# Mutations in a minibinder designed against a LAGLIDADG homing endonuclease domain protein

Target, a LAGLIDADG homing endonuclease domain-containing protein from Chlorophyta (possibly a single domain of it): MKIQNKWKKLNIKISQELRDVIHGYIMSDGYLKNNGILTIEQGKQQKSFVCWLYKKFEILRSEKKIRLRTHLDKRTNRETYSYIFNTRALLKGFHHIWYKPVKKGGRVSFQKRLPKNISCFFSIPFITLWFAGDGTKMIGQKGAKFEVTSLTSEERQTLQQLFQQKYNISTKILRAGQSKKGTIKWTLSIPAPEYDKFRILITQMDLIPNLFPYKLCKKNNV

Starting minibinder, 91 residues: DEEDDLEDLFFFLYQELEAMGEREKASRIEKNMESLIEALEEAADSSSSAELREVLSRLREYLERIRSSSSAAEKRALLEQAAEYLESVIE

Predicted complex (target, then binder):
């Protein structure tokens, strides 16, 4: 038969945790092509994060090592470096739910959007990976926030509802300023009274405590 | 290739239904299954294959049976049957 299940033939089963990690990476930093290849690329300062992902993606990665990629910054005329690896072309299903086709001038391109089934994967690994990419701690007080400028108002509200419904964490959607090009910046914020609950979620995996400790508020002195 | 796309998509669906059965409370199965079906219906365009339309229609039939059930055990059994249906389509 021409149609043979390559997942079964390769004896690949993606664990629930890895599926949620994939979703969280796409939500934040990931670029997923319509051929099902996810590119994991981070700047030089994030080598440990690429290594962490490389281990998590063992069953999916197409390469036997992480590559160093050189970029010329035309503004400064200096070379910068990133660490990069690709997955196998196995993630077309994820592309179908994260991207909608958009027709412009007779061409079809793809626009990233929050999947309608996000309630199925709104989980500790998803939130953890999302926080690693788009999250920061608040300065001067307990709290955390996610960069959500690229989302629609409806999408931001969906995330707020999910935090409340699944984890009993009350969040706020706040205008956080304006870019130089006039784009209004938005954050989904976890205020001080809710922070301890949030910290418990994002420290169950080793990613944030070990690789992004600077994103956590200090435990001592509230 | 459309056949490769369908194979990947059906396996994605199968894995999502299995994960839902393994980690979701019975009270959330109906909502989560509906949202999964809607996500794929929205992602499909008018050129989607008749096979994809048949699979999504069949999953909606399972969803309606789940909605009609008052039993947590029955809802879980129906979800398992939906996953087995997808496994048979892949095979």
């Amino acid at each position: 038969m021409k149609i043979q299940n390559k997942w079964k033939k390769l004896n690949i089963k993606i664990s629930q945790e890895l599926r949620d990690v994939i979703h969280g990476y796409i939500m934040s930093d990931g670029y997923l092509k319509n051929n099902g290849i996810l590119t994991i690329e981070q700047g030089k300062q994030q080598k440990s994060f690429v290594c962490w992902l490389y281990k998590k993606f063992e069953i999916l990665r197409s390469e036997k090592k992480i590559r160093l990629r050189t970029h010329l910054d035309k503004r400064t005329n200096r070379e910068t470096y990133s660490y990069i690896f690709n997955t196998r072309a196995l993630l077309k299903g994820f592309h179908h739910i994260w991207y909608k086709p958009v027709k412009k001038g007779g061409r079809v391109s793809f626009q990233k959007r929050l999947p309608k089934n996000i309630s199925c994967f709104f989980s500790i690994p998803f939130i953890t990976l999302w926080f690693a990419g788009d999250g920061t701690k608040m300065i001067g007080q307990k709290g955390a926030k996610f960069e959500v400028t690229s989302l629609t108002s409806e999408e931001r509200q969906t995330l707020q509802q999910l935090f409340q419904q699944k984890y009993n964490i009350s969040t706020k959607i706040l205008r956080a300023g304006q870019s130089k090009k006039g784009t209004i910046k938005w954050t989904l914020s976890i205020p001080a009274p809710e922070y301890d609950k949030f910290r418990i979620l994002i420290t169950q995996m080793d990613l944030i405590p070990n690789l992004f400790p600077y994103k956590l508020c200090k435990k001592n002195n509230v | 290739d459309e056949e490769d796309d369908l194979e990947d998509l059906f396996f994605f669906l199968y894995q999502e239904l299995e994960a839902m059965g393994e980690r979701e409370k019975a009270s959330r199965i109906e909502k989560n299954m509906e949202s999964l079906i809607e996500a794929l219906e929205e992602a499909a365009d008018s050129s989607s294959s008749a096979e994809l339309r048949e699979v999504l229609s069949r999953l909606r039939e399972y969803l309606e049976r789940i909605r009609s059930s008052s039993s947590a055990a029955e809802k879980r059994a129906l979800l398992e049957q939906a996953a087995e249906y997808l496994e048979s389509v892949i095979e």

The site on the target combined a helical patch around Gly93, Phe94, His96 and Ile97 with a largely basic and polar rim that included Lys6, Arg19, Lys92, Arg113 and Asn117. The binder met it mainly through helices 1 and 2. Every structure and binding effect described here was predicted by computation, not measured. In each round a script mutated the binder, and the variant was compared with the baseline, the best design up to that point.

## Round 1: p.Leu36Gln

The p.Leu36Gln mutation was predicted to impair binding severely. Leu36, in helix 2, had rested against target Asn117, and the glutamine variant could not be placed reliably on the target. A polar amide probably made a poor substitute for a hydrophobic side chain here. The starting design remained the baseline.

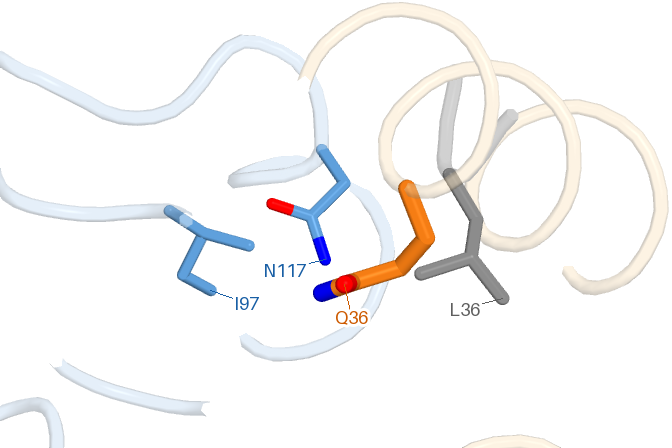
Close-up of p.Leu36Gln, superposed on the baseline pose, with the old side chain in gray, the new one in orange and target Ile97 and Asn117 in blue. Here and below, any dashes link polar atoms that lie close in one sampled model; some don't hold up in repeat predictions, and the text doesn't count them.

## Round 2: p.Phe12Glu, p.Ala19Leu and p.Glu24Lys

With p.Phe12Glu, p.Ala19Leu and p.Glu24Lys together, computed binding fell sharply, and no dependable complex emerged. In helix 1, Phe12 had covered target Gly93, Phe94 and Ile97, while Ala19 had met target Gln16. The loop residue Glu24 had only grazed the target. Replacing an aromatic ring with a charge was the likeliest cause, although this variant could not separate the mutations. None was kept.

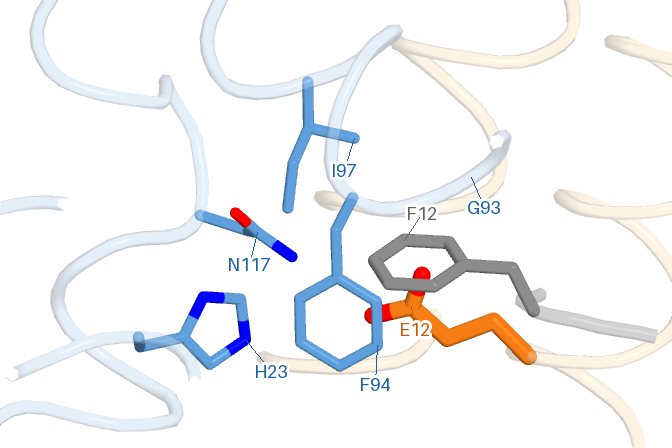
Close-up of p.Phe12Glu with target His23, Gly93, Phe94, Ile97 and Asn117.

## Round 3: p.Phe12Glu

On its own, p.Phe12Glu was predicted to impair binding greatly and was discarded. The binder again lacked a credible position, so this mutation was sufficient for a loss like that of round 2. Target Gly93, Phe94 and Ile97 offered a nonpolar surface suited to a ring, where a carboxylate would presumably shed water without adequate compensation.

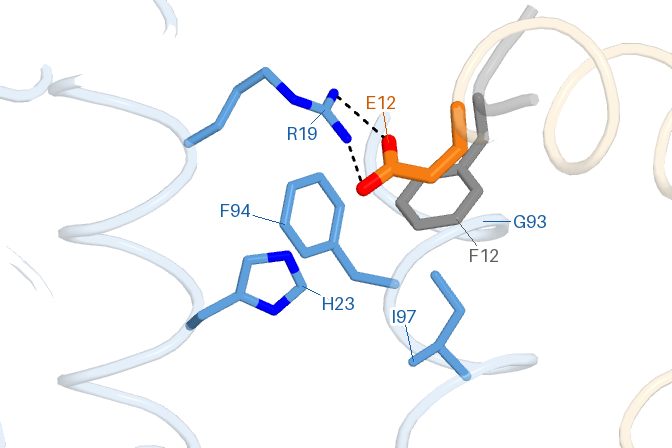
Close-up of p.Phe12Glu with target Arg19, His23, Gly93, Phe94 and Ile97.

## Round 4: p.Gln15Asp, p.Arg23His, p.Asn32Tyr and p.Leu36Thr

Combining p.Gln15Asp, p.Arg23His, p.Asn32Tyr and p.Leu36Thr drove computed binding far down, and the set was dropped. Gln15 had made a backbone hydrogen bond with target Arg19, Arg23 a salt bridge with target Asp20, and Asn32 a hydrogen bond with target Ser119. No trustworthy structure showed their replacements at work. Another polar residue at position 36 echoed round 1, but any of the mutations could have contributed.

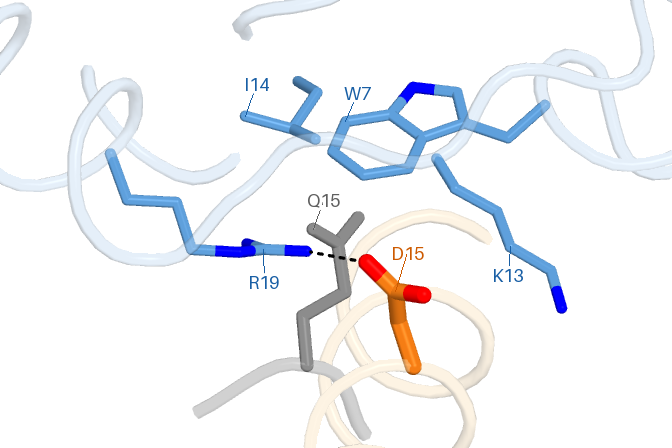
Close-up of p.Gln15Asp with target Trp7, Lys13, Ile14 and Arg19.

## Round 5: p.Ala19Val

The p.Ala19Val mutation left computed binding essentially unchanged and was not adopted. Valine lay against target Gln16 as alanine had. Nearby, binder Glu22 traded its hydrogen bond to target Gln16 for a salt bridge with target Lys13, and binder Arg23 lost its salt bridge. This edge apparently accommodated a slightly larger nonpolar group without benefiting from it.

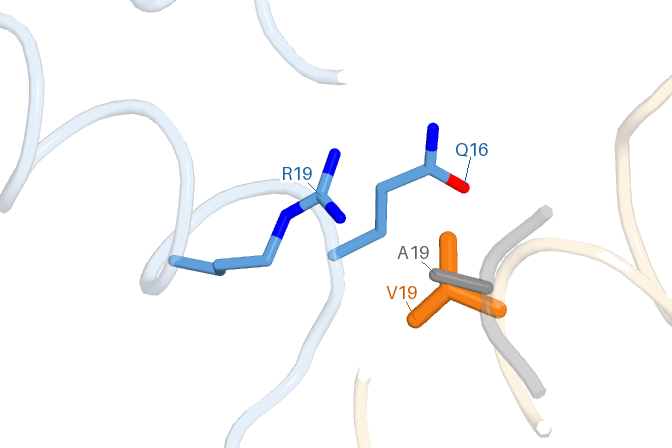
Close-up of p.Ala19Val with target Gln16 and Arg19.

## Round 6: p.Arg28Lys

Computed binding went down with p.Arg28Lys, so arginine was retained. Neither residue at this helix 2 position held a stable contact with the target, and the charge was conserved. Binder Ala19 and Glu22 lost touch with target Gln16, but the contacts did not reveal why the mutation mattered.

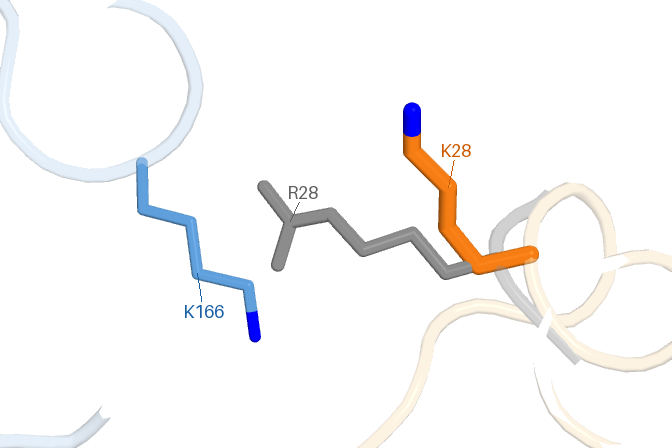
Close-up of p.Arg28Lys with target Lys166.

## Round 7: p.Glu16Ala, p.Leu36Asn, p.Glu38Gly and p.Glu42Arg

The set p.Glu16Ala, p.Leu36Asn, p.Glu38Gly and p.Glu42Arg was predicted to impair binding heavily and was rejected. It removed the acids that had paired with target Arg19 (Glu16) and Arg113 (Glu42), made position 36 polar, and put a helix-weakening glycine at the peripheral position 38. The binding mode became uncertain, and these plausible causes could not be told apart.

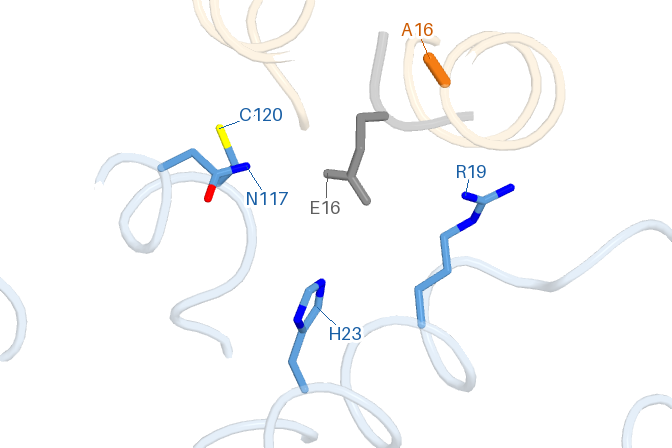
Close-up of p.Glu16Ala with target Arg19, His23, Asn117 and Cys120.

## Round 8: p.Leu40Arg

Introducing p.Leu40Arg lowered computed binding drastically, and the baseline stood. Leu40, in helix 2, had only brushed target Ile97, yet arginine left the binder without a well-defined placement. A positive charge was probably ill suited to the space beside that nonpolar residue, with target Arg113 also in the vicinity.

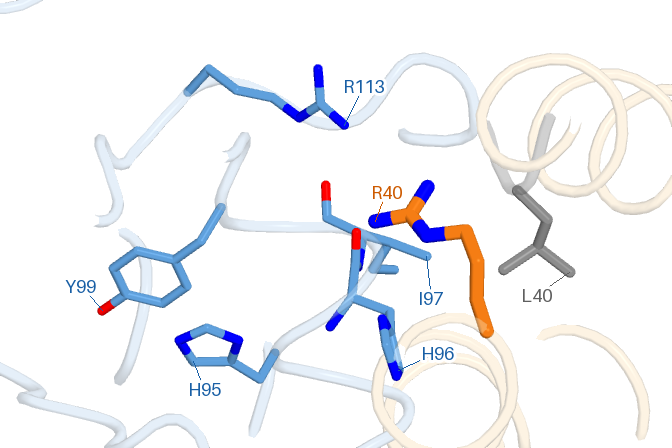
Close-up of p.Leu40Arg, superposed on the baseline pose, with target His95, His96, Ile97, Tyr99 and Arg113.

## Round 9: p.Glu24Gln

Computed binding held roughly level with p.Glu24Gln, which was not carried forward. The loop glutamate had skimmed target Ser119, Cys120 and Lys166, and glutamine skimmed only Cys120, suggesting that the charge mattered little. Binder Phe10 and Val89 picked up target Met1. The contacts with target Gln16 lost in round 6 disappeared here too, so their loss was a weak explanation for that earlier decline.

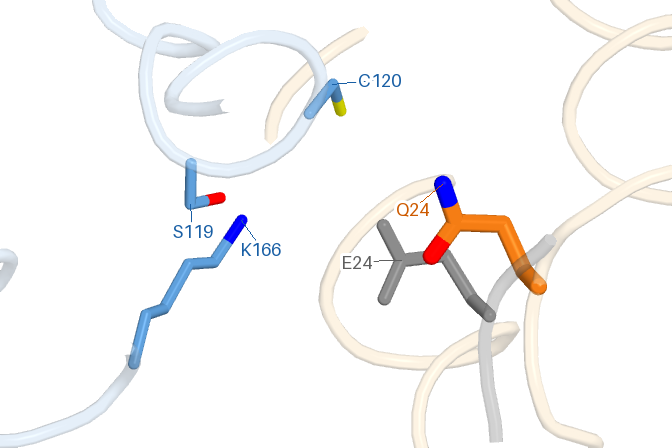
Close-up of p.Glu24Gln with target Ser119, Cys120 and Lys166.

## Round 10: p.Ala19Leu, p.Met20Ala and p.Glu22Thr

Together, p.Ala19Leu, p.Met20Ala and p.Glu22Thr were predicted to impair binding markedly and were set aside. At this end of helix 1, Ala19 and Glu22 had engaged target Gln16, and Met20 had lightly touched target Cys120. The variant yielded no convincing complex. Leucine may have been too bulky, or shortening Met20 may have loosened the binder's own packing, but neither was tested alone.

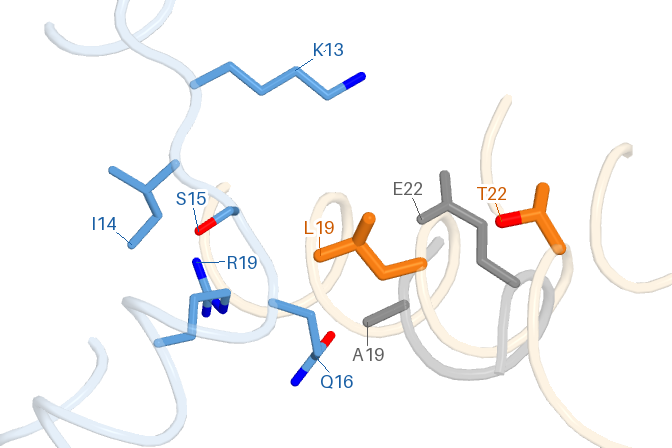
Close-up of p.Ala19Leu and p.Glu22Thr with target Lys13, Ile14, Ser15, Gln16 and Arg19.

## Round 11: p.Arg23Tyr, p.Arg28Phe and p.Glu91Arg

A steep drop in computed binding followed p.Arg23Tyr, p.Arg28Phe and p.Glu91Arg, and none was retained. Arg23 had paired with target Asp20 and the terminal Glu91 with target Lys8, whereas Arg28 had no lasting partner on the target. The mutations shed these salt bridges and might have set like charges against each other at the terminus. With the binder's position unresolved, the cause remained open.

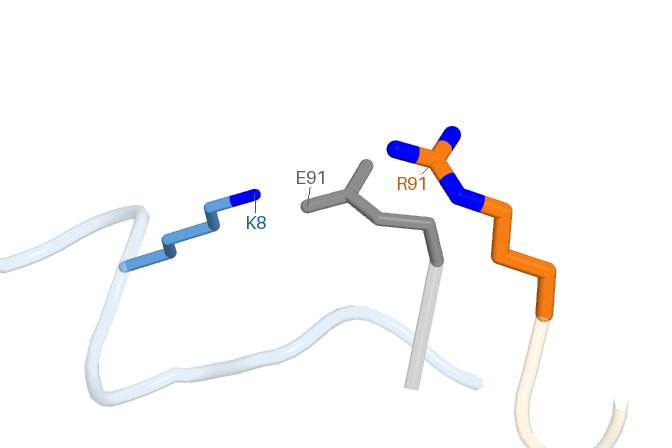
Close-up of p.Glu91Arg, superposed on the baseline pose, with target Lys8.

## Round 12: p.Glu42Trp

The p.Glu42Trp mutation was predicted to have little effect on binding, and the baseline kept glutamate. Glu42, in helix 2, had formed a salt bridge with target Arg113 and leaned on target Lys116. Tryptophan instead lay against target Tyr99 and Lys100, while binder Ser35 gained a hydrogen bond to target Ser119. The new packing may have offset the lost charge pair.

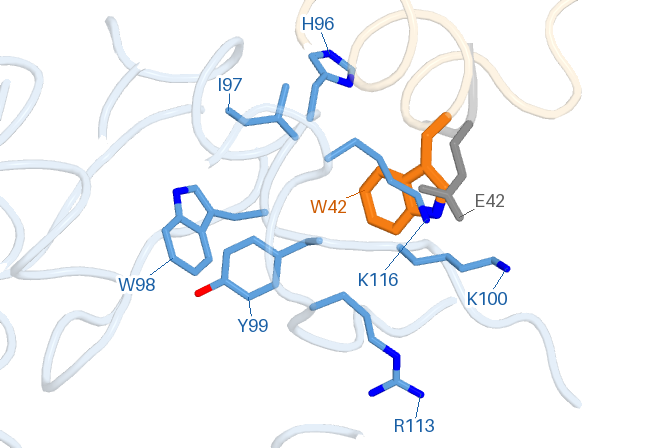
Close-up of p.Glu42Trp with target His96, Ile97, Trp98, Tyr99, Lys100, Arg113 and Lys116.

## Round 13: p.Leu40Phe

The p.Leu40Phe mutation was predicted to improve binding and entered the baseline. Where leucine had scarcely reached target Ile97, phenylalanine packed against both His96 and Ile97 and made a backbone hydrogen bond with His96. The ring probably filled space that leucine had left open. Read alongside round 8, the result suggested that added bulk helped here when it was nonpolar.

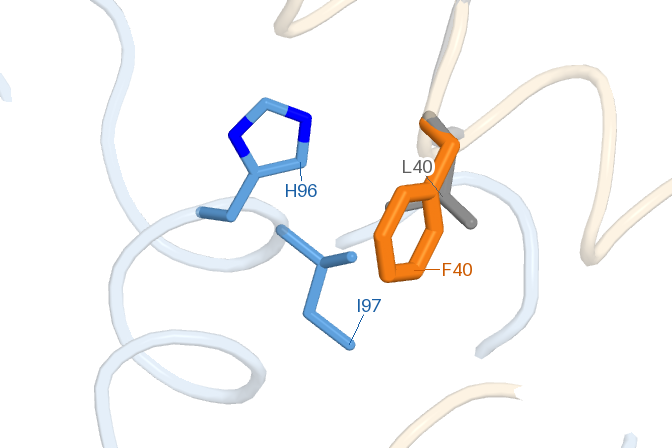
Close-up of p.Leu40Phe with target His96 and Ile97.

## Round 14: p.Asp5Arg, p.Arg23Ile, p.Ser47Thr and p.Ile90Val

Computed binding went up with p.Asp5Arg, p.Arg23Ile, p.Ser47Thr and p.Ile90Val, and all were carried forward. Early in helix 1, Arg5 gave up the aspartate's salt bridge with target Lys92 but still lay against that residue and hydrogen-bonded to the backbone of target Asn34. Binder Asp4 and Asp8 took over the pairing with Lys92, and Asp4 also reached target Lys6.

Ile23 lost the arginine's contacts with target Gln16, Asp20 and Cys120, which were evidently dispensable in this combination. Loop position 47 stayed clear of the target, and Val90, in helix 4, loosened the contact with target Asn5. The reorganized polar network may have produced the gain, but no mutation was isolated.

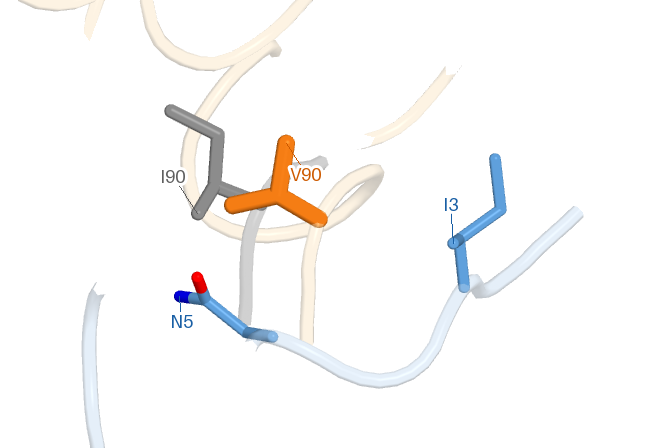
Close-up of p.Ile90Val with target Ile3 and Asn5.

## Round 15: p.Asp8His, p.Phe11Ile and p.Val90Leu

Jointly, p.Asp8His, p.Phe11Ile and p.Val90Leu were predicted to improve binding, giving a new baseline. His8 surrendered the aspartate's salt bridges with target Lys6 and Lys92 and its hydrogen bond to target Trp7. It stayed against target Leu90 and Lys92 and hydrogen-bonded to the backbone of target Ala89. Ile11 kept the phenylalanine's contact with Trp7 and added target Leu10 and Asn11, while binder Leu90 also settled against Trp7.

Elsewhere, binder Arg5 gained a hydrogen bond to target His95, and Gln15 bonded to target Asn11 and the Ile12 backbone. Closer packing and new hydrogen bonds plausibly outweighed the lost charge pairs, though the credit belonged to the set.

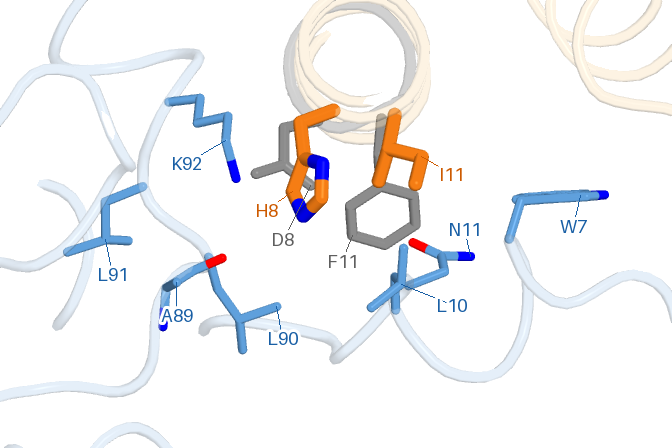
Close-up of p.Asp8His and p.Phe11Ile with target Trp7, Leu10, Asn11, Ala89, Leu90 and Lys92.

## Round 16: p.Ala19Asp

With p.Ala19Asp, computed binding went down by a wide margin, and alanine was kept. Ala19 had been in only glancing contact with target Gln16 and Arg19, and aspartate formed a salt bridge with the latter. At the far end of the helix, however, binder Asp4 lost target Lys92, and Arg5 lost its hydrogen bonds to target Asn34 and His95. The new pairing may have shifted the helix, or aspartate, a poor helix former, may have destabilized it.

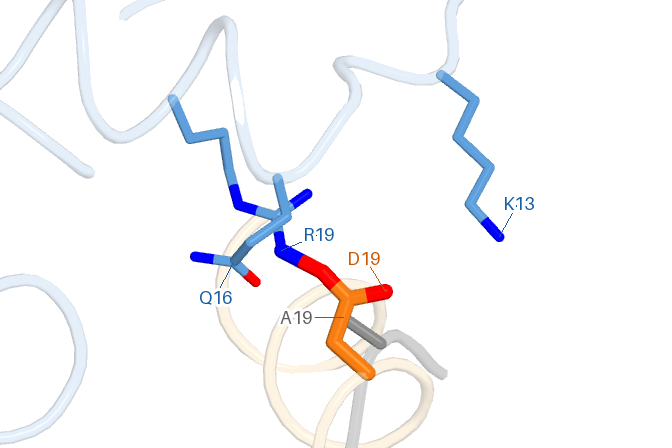
Close-up of p.Ala19Asp with target Lys13, Gln16 and Arg19.

## Round 17: p.Asp4Glu, p.Leu9Gln, p.Phe12Val and p.Glu16Asn

The combination of p.Asp4Glu, p.Leu9Gln, p.Phe12Val and p.Glu16Asn was predicted to impair binding profoundly and was not kept. Along helix 1, Asp4 and Glu16 had paired with target Lys92 and Arg19, Leu9 had rested on target His96, and Phe12 had covered the nonpolar patch. No reliable arrangement was found for the variant. Losing the ring at position 12 was a likely contributor, given round 3, but valine was not tested separately.

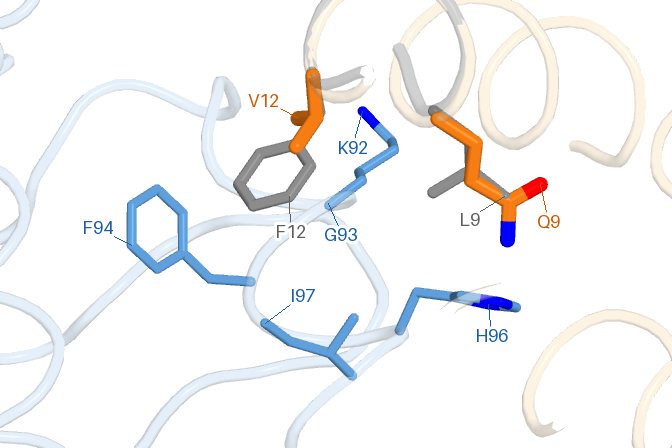
Close-up of p.Phe12Val and p.Leu9Gln, superposed on the baseline pose, with target Lys92, Gly93, Phe94, His96 and Ile97.

## The final design

The best design was the baseline established in round 15. It carried p.Asp5Arg, p.Asp8His, p.Phe11Ile, p.Arg23Ile, p.Leu40Phe, p.Ser47Thr and p.Ile90Leu relative to the start. Its computed binding was far above that of the starting design, and its interface was modelled with confidence.

Final sequence: DEEDRLEHLFIFLYQELEAMGEIEKASRIEKNMESLIEAFEEAADSTSSAELREVLSRLREYLERIRSSSSAAEKRALLEQAAEYLESVLE

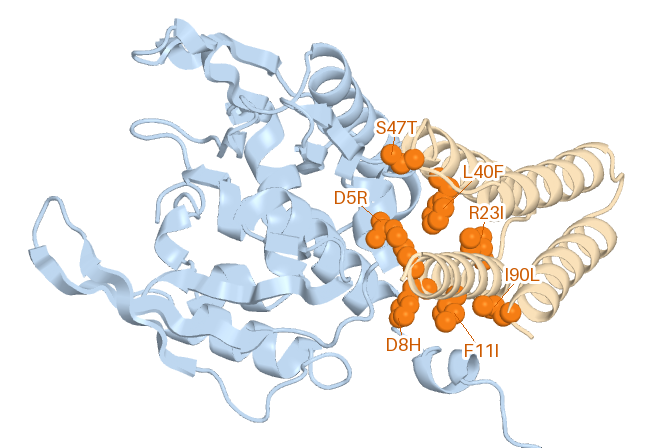
The whole final complex, with the target in pale blue, the binder in pale orange and the side chains that differ from the start as orange spheres.

## What the predictions favored at this site

The predictions favored a nonpolar center, with binder Phe12 over target Gly93, Phe94 and Ile97, and binder Phe40 against target His96 and Ile97. Leucine was favored at position 36, even though it was not among the final design's main contacts. Binder Ile11 and Leu90 supplied aliphatic packing around target Trp7, and Arg5 and His8 offered hydrogen bonds to the target backbone, although these residues were introduced only in combinations.

At the rim, binder Asp4, Glu16, Glu42 and Glu87 paired with target Lys92, Arg19, Arg113 and Lys8, respectively. Acids suited this basic border, but several salt bridges proved replaceable, and a new one did not guarantee better computed binding.

The mutations to avoid, according to the predictions, were a charge at binder position 12 or 40, a polar residue at 36, aspartate at 19, where alanine or valine sufficed, and, for unexplained reasons, lysine in place of Arg28.